Sequence changes in a minibinder against a helix-turn-helix domain protein

The target is a helix-turn-helix domain protein from Methylobacteriaceae.

Target sequence: MAAETPNRIAELRKLKGMTQQALAEAVGSHWITISKLERGKLPLSFEWAEKLGKALGVGEFAVFKQNPSSHPIFVDGLISEGGKASYFSDGEGKEGFETYHVDLDLNRRGGTYWFVIDNDGFFPFFQTNDLIQVEWVSPKDPSLFLNRLCLVDTKYNIEDKGELRLGFVVNSSKRNLYNLNILSGAPIKNLELSGIGVVTMALFNPPVWNARSGRSEEPEA

Starting binder sequence: GRKYLKKFTVFVLSAVELEPSDYGNPLYAFEFRVENEETGEIQIVRATGEDTGNAVDVFPERPEEVEDSVRQLDFKAFSYLRNQ

Structure prediction before any mutation:
Amino acid sequence: MAAETPNRIAELRKLKGMTQQALAEAVGSHWITISKLERGKLPLSFEWAEKLGKALGVGEFAVFKQNPSSHPIFVDGLISEGGKASYFSDGEGKEGFETYHVDLDLNRRGGTYWFVIDNDGFFPFFQTNDLIQVEWVSPKDPSLFLNRLCLVDTKYNIEDKGELRLGFVVNSSKRNLYNLNILSGAPIKNLELSGIGVVTMALFNPPVWNARSGRSEEPEA
Amino acid sequence: GRKYLKKFTVFVLSAVELEPSDYGNPLYAFEFRVENEETGEIQIVRATGEDTGNAVDVFPERPEEVEDSVRQLDFKAFSYLRNQ
């Protein structure tokens, strides 16, 4: 089976009859850098794509893979003991964030977020390193979330901070309130929702890939 | 790893409707209260939110001061506008 390529640089270079060295000279770089770009060991930036496109006689968008077979998922937060959720910070770049690779384009779309399960207390539903997708929906329309697994943001004011919790949302006996049946504990009753997201997908124990710092390993010549 | 986890609590203090965007999407001037749960520090964040239907994209006035909490701003803005 031929190895998957992260972009079209090698293909287009070979069509033009160029060696890696010849392409490197054309863009003012080293052949090792071209090799790293071709193999996905160095991120293909738009700046690189512009230079390579010019050297290869194509538009810069032509060097990108049009239908990639591997798509990164960047994890937005974690689910800890009791179904409590918290977001990751964007601290020191992306090196500390978990990244997953899948065959389908599941990249974040407006209103969707990914959380990693970081607790084994959800057996048999989830285990550590399972990944869930959450889509935020209107808390005013229970047809979107009722009787579904949701990430719930409880009523919040300055004195009552609320929390994010994973659980099954069902009707309460009280109007406009909801009960949250958590996966591994006593239900939480009579919640007022400040926000809610529906779990729309789960990936069980997907491979983990840590993102780089976002810098090239070699400078551009 | 999960080395860089920080926790923030975000609350929408206000949202004031502005003139729509160039695409006709509703725009809002938001004020957020952002608390760092590790330090107890509280920050008031002003931002413009664009309601694209499926999300609210939040653009802080001082983006360098809020990069660690930006994901929550989008969610809180969306939830606030949909809970009105």

All structures and outcomes described here are computed predictions, not laboratory measurements.

Design 1. The first change is L5M, in a loop near the binder's N-terminus, where leucine rests against target F88. Here is what L5M does to this binder: it leaves predicted affinity about the same. Methionine keeps F88 and also reaches target L78 and E98, while binder T9 loses touch with target K161. These gains and losses may cancel. The starting binder remains the parent sequence, the one on which the next change is made.

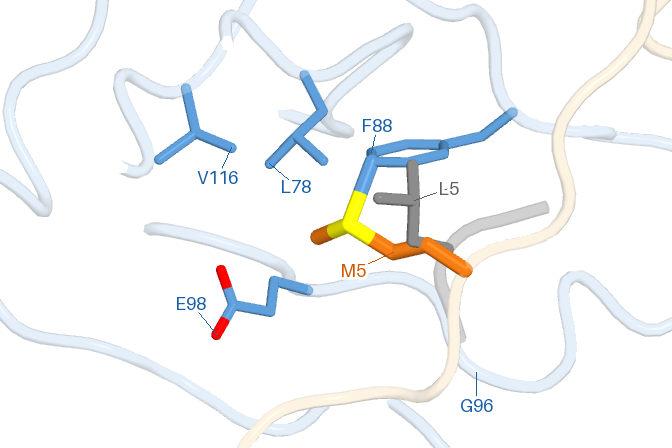
L5M is shown with the old side chain in gray, the new one in orange, and target residues including L78, F88 and E98 in blue. Dashes in these pictures mark polar contacts in a single prediction; only those that persist from model to model count as bonds in the text.

Design 2. N83D alters the end of the binder's helix, where asparagine lies against target P139 and hydrogen bonds to the backbone of target L193. According to the prediction, N83D probably impairs binding, so it is dropped. The variant cannot be placed reliably on the target. Aspartate has a similar shape but lacks the amide's hydrogen bond donor, which the backbone contact may require.

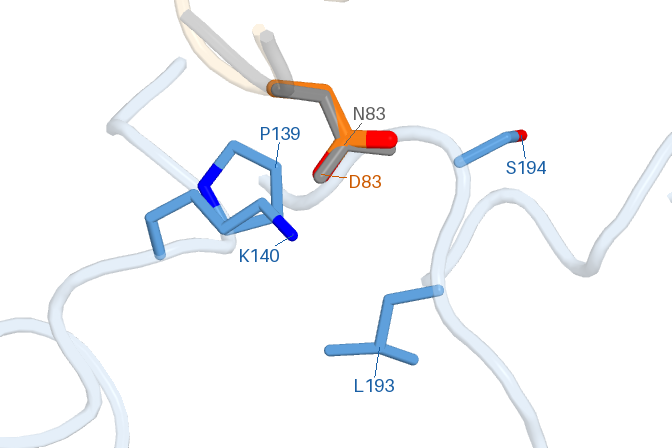
N83D is shown with target P139, K140, L193 and S194.

Design 3. S79W replaces a serine in the binder's helix that only grazes target S194 and G195. Computed binding strength for the S79W variant seems lower than for the parent sequence, and serine stays. No dependable model of the complex emerges. A likely explanation is that there is too little room for tryptophan so close to the target strand.

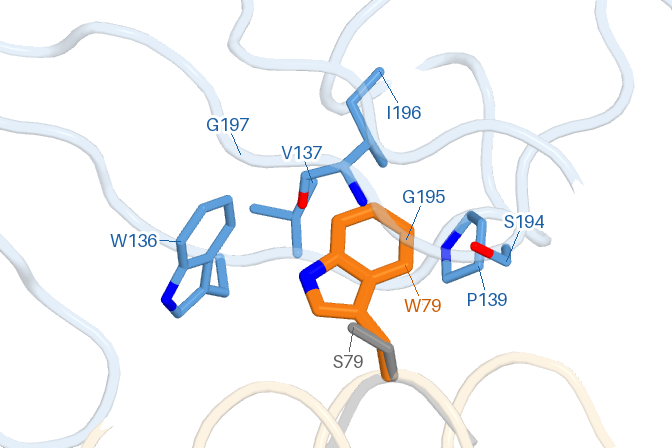
S79W appears among target residues including W136, S194 and G195.

Design 4. Y4F removes the hydroxyl from a binder loop tyrosine that touches target G96. The modelled effect of Y4F is to lower affinity, and the change is set aside. Its binding arrangement is uncertain. Since the ring is preserved, the hydroxyl appears to matter, although the tyrosine's contact does not show why.

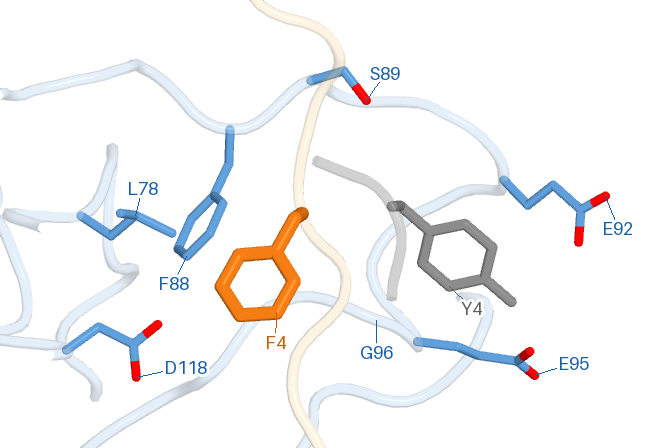
Y4F is drawn with target residues including F88, S89 and G96.

Design 5. E35D shortens an acidic side chain on the binder's second strand that forms a salt bridge with target K161. E35D is expected to make little difference to binding, so the parent sequence stands. Aspartate keeps the salt bridge. Elsewhere, binder F11 gains contact with target K161, and the backbones of binder D68 and target D90 form a hydrogen bond. Charge seems to count for more than length here, perhaps because lysine is flexible enough to meet either acid.

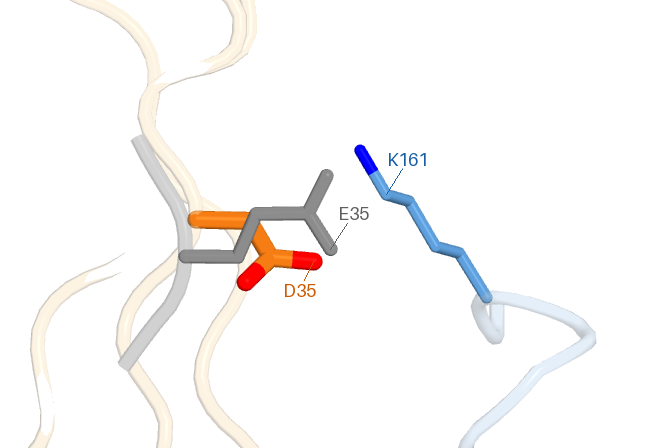
E35D is shown beside target K161.

Design 6. S79F puts phenylalanine at the helix position where serine lightly brushes target S194 and G195. Predicted binding for the S79F variant looks weaker than for the parent sequence, and it is not kept. The model gives no trustworthy placement. Phenylalanine and tryptophan fare alike, which suggests that a light contact here does not signal an empty pocket.

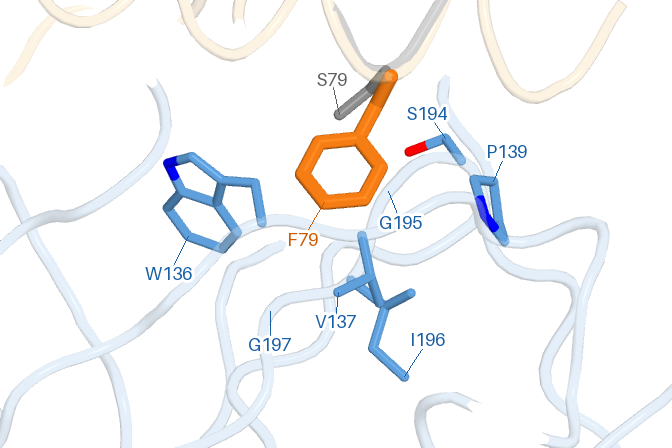
S79F appears with target residues including W136, S194 and G195.

Design 7. F78L exchanges an aromatic ring in the binder's helix, which sits against target W136 and V137, for a smaller branched side chain. Here is what F78L does in the model: it lowers affinity. Phenylalanine is retained, and the contacts of leucine cannot be assigned with confidence. Hydrophobicity alone may be insufficient, with the broad ring covering this patch better.

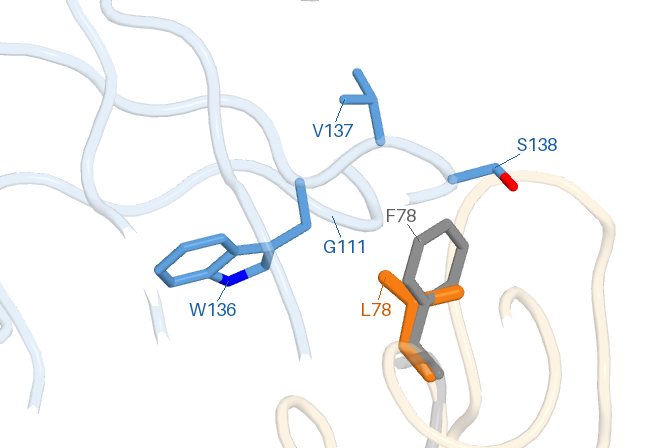
F78L is drawn with target G111, W136, V137 and S138.

Design 8. N83V substitutes valine for the helix asparagine that meets target P139 and bonds to the L193 backbone. N83V is predicted to impair binding and is discarded. No well-defined complex results. Valine could in principle pack against proline, but its side chain cannot hydrogen bond, and its branching is poorly suited to a helix. Either could contribute.

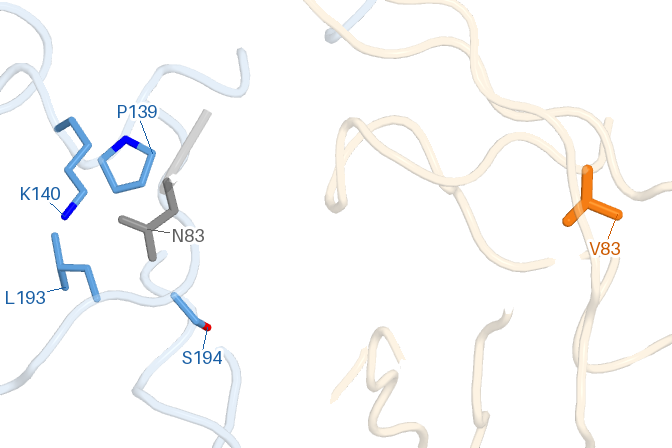
N83V is shown near target P139, K140, L193 and S194.

Design 9. N83L places leucine at the same site, where asparagine contacts target P139 and L193. Modelled binding strength for the N83L variant falls below that of the parent sequence, so asparagine remains. The binder's placement is again unresolved. Leucine is comfortable in helices, which makes loss of the hydrogen bond the simpler explanation for aspartate, valine and leucine together.

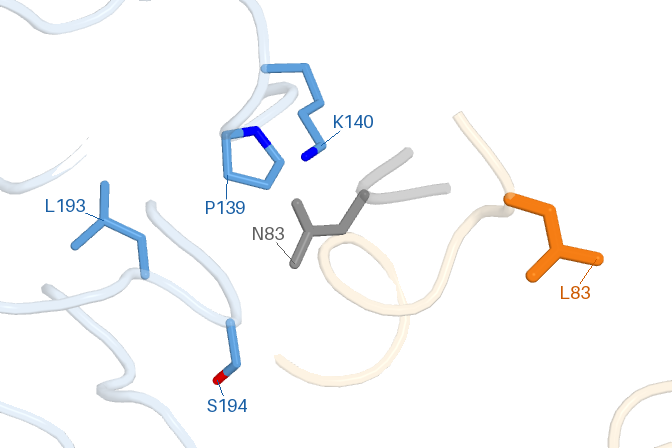
N83L is shown near target P139, K140, L193 and S194.

Design 10. F11Q puts a polar amide on the binder's first strand, where phenylalanine leans on target Y156. F11Q keeps computed affinity roughly unchanged and is not adopted. Glutamine still lies against Y156 and now hydrogen bonds to it. That bond may compensate for the lost aromatic surface.

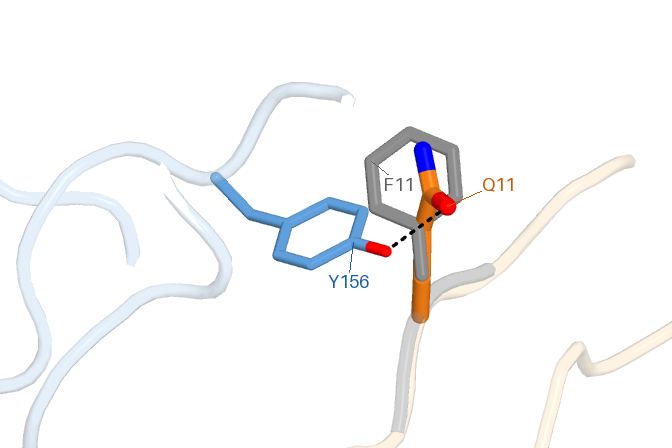
F11Q is drawn beside target Y156.

Design 11. R71F replaces an arginine in the binder's helix that packs against target D76 and Y113 and forms a salt bridge with D76. The calculation indicates that R71F probably weakens binding, and arginine is kept. The variant has no reliable bound arrangement. A ring might suit the target's tyrosine, but it offers no positive charge to pair with the aspartate.

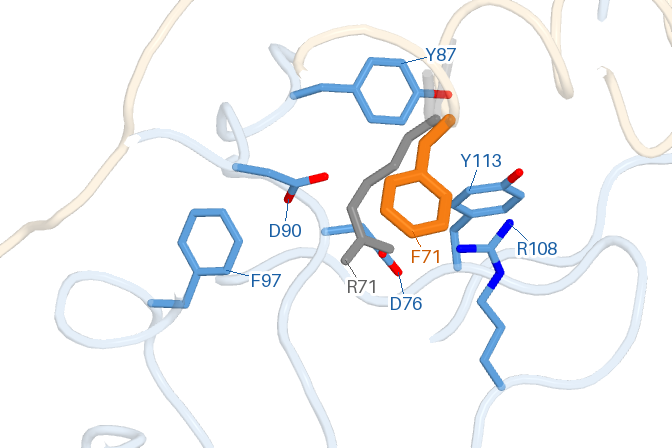
R71F appears with target residues including D76, Y87 and Y113.

Design 12. E67F changes a binder loop glutamate that has no consistent contact with the target. Predicted binding strength for the E67F variant is higher than for the parent sequence, so this design becomes the new parent. Phenylalanine makes no lasting target contact either, and binder T9 loses its contact with target K161. The contacts do not explain the gain, though an indirect effect on loop shape or overall charge is possible.

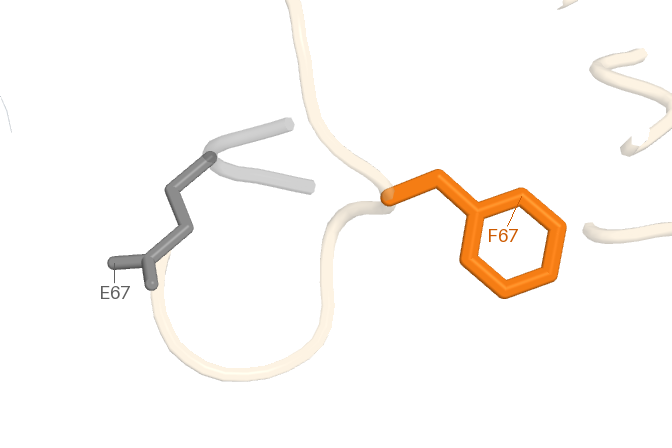
E67F is shown alone, with no target residue close enough to draw.

Design 13. On the parent sequence that now carries E67F, E35F replaces the strand glutamate paired with target K161. Here is what E35F does to predicted affinity: it lowers it sharply. The change is rejected, and no credible placement is found. Phenylalanine cannot form the salt bridge, and since aspartate is tolerated, the negative charge is probably what this position needs.

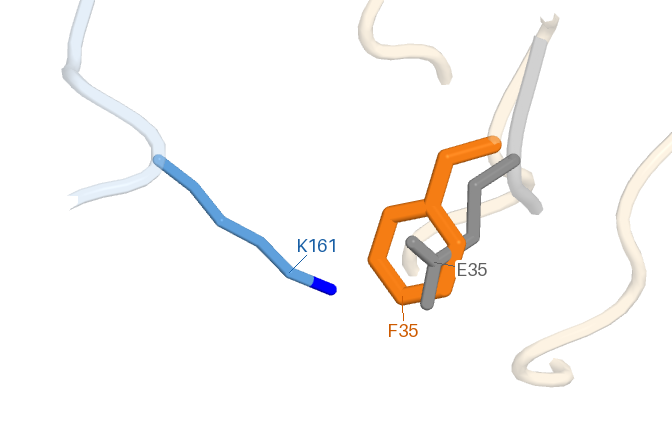
E35F is shown beside target K161.

Design 14. F75L alters a helix phenylalanine that, in the current parent sequence, touches target W136, D153, L164 and G195. In the prediction, F75L makes almost no difference to binding, and it is not carried forward. Leucine keeps W136 and trades the other contacts for target Y87 and Y113. The ring appears dispensable here, with one set of packing partners standing in for another.

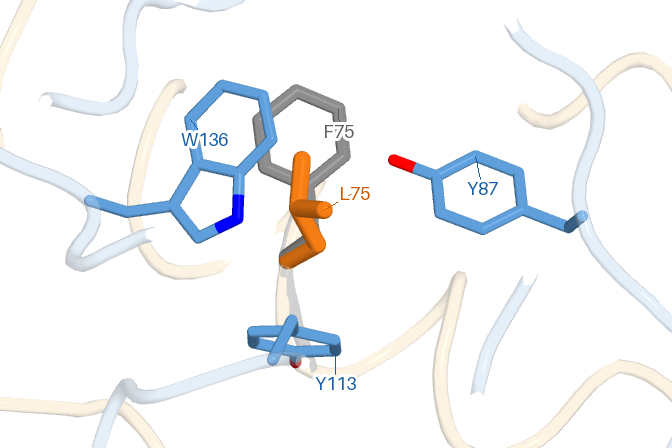
F75L is drawn with target Y87, Y113 and W136.

Design 15. Y4L replaces the binder's loop tyrosine, which in this parent sequence only skims target S89. Computed binding for the Y4L variant seems far weaker than for the parent, so tyrosine stays. The bound structure is too uncertain to interpret. Both leucine and phenylalanine lack the hydroxyl, which might help organize the loop, but so faint a target contact cannot account for the large loss.

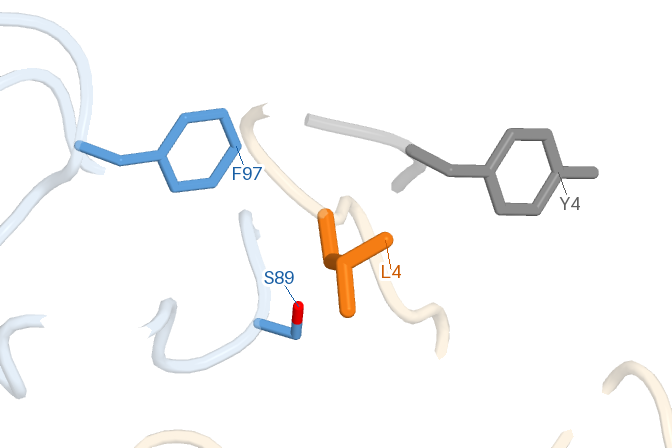
Y4L appears with target S89 and F97.

Design 16. N83L is now made alongside E67F, in a parent whose helix asparagine still hydrogen bonds to the backbone of target L193. In this setting, N83L greatly lowers modelled affinity and is again dropped. The variant has no clear position on the target. A loss in both backgrounds strengthens the inference that the amide's hydrogen bond matters.

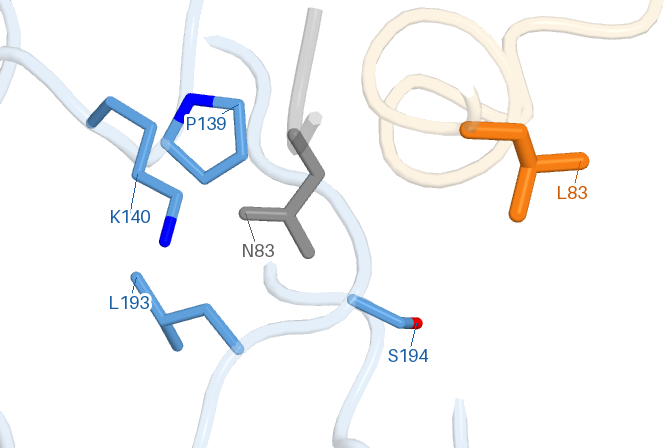
N83L is drawn with target P139, K140, L193 and S194.

Design 17. F75Q introduces glutamine in the helix, where phenylalanine lies against target W136, D153, L164 and G195. F75Q is predicted to improve binding by a large margin, and it joins E67F in the parent sequence. Glutamine hydrogen bonds to target Y87 and D153 and packs against target Y87, Y113 and W136, while its backbone hydrogen bonds to Y113. Binder D68 loses contact with target S89. Leucine reaches the same aromatic residues without a gain, so the added hydrogen bonds are the likely source of the improvement.

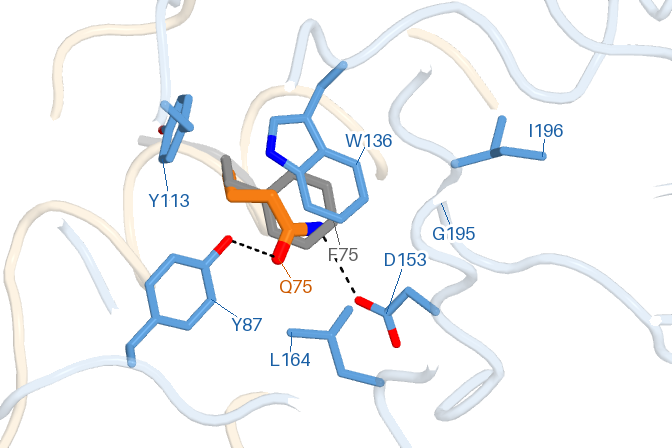
F75Q is shown with target residues including Y87, Y113, W136 and D153.

The best design carries E67F and F75Q. It is predicted to bind far better than the starting binder, and its interface is modelled with confidence.

Final binder sequence: GRKYLKKFTVFVLSAVELEPSDYGNPLYAFEFRVENEETGEIQIVRATGEDTGNAVDVFPERPEEVFDSVRQLDQKAFSYLRNQ

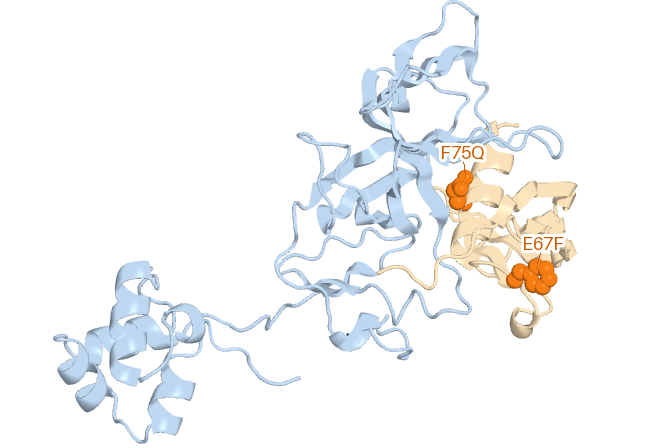
The whole final complex is shown with the target in pale blue, the binder in pale orange, and the side chains changed by E67F and F75Q as orange spheres.

Against this target, the predictions favor a binder whose helix combines packing with well-matched polar groups. Binder position 75 does best with glutamine, which can lie among the target's aromatic rings while bonding to target Y87 and D153. Position 71 favors a positive arginine facing target D76, position 78 an aromatic ring against target W136 and V137, and position 83 an asparagine amide, which in the final model bonds to target K140 and the L193 backbone. Binder Q72, K76 and R82 also meet target Y87, D153 and S138, respectively, although their preferences are untested.

Outside the helix, the predictions favor an acid of either length at binder position 35, opposite target K161. They also favor tyrosine at position 4 and phenylalanine over glutamate at position 67, for reasons the contacts leave open. Binder R2, also untested, pairs with target E98. Positions 5 and 11 are more forgiving, accepting methionine and glutamine respectively. The changes the models advise against are large rings at position 79, phenylalanine in place of the charges at 35 or 71, leucine at 78, and loss of the tyrosine at 4 or the amide at 83.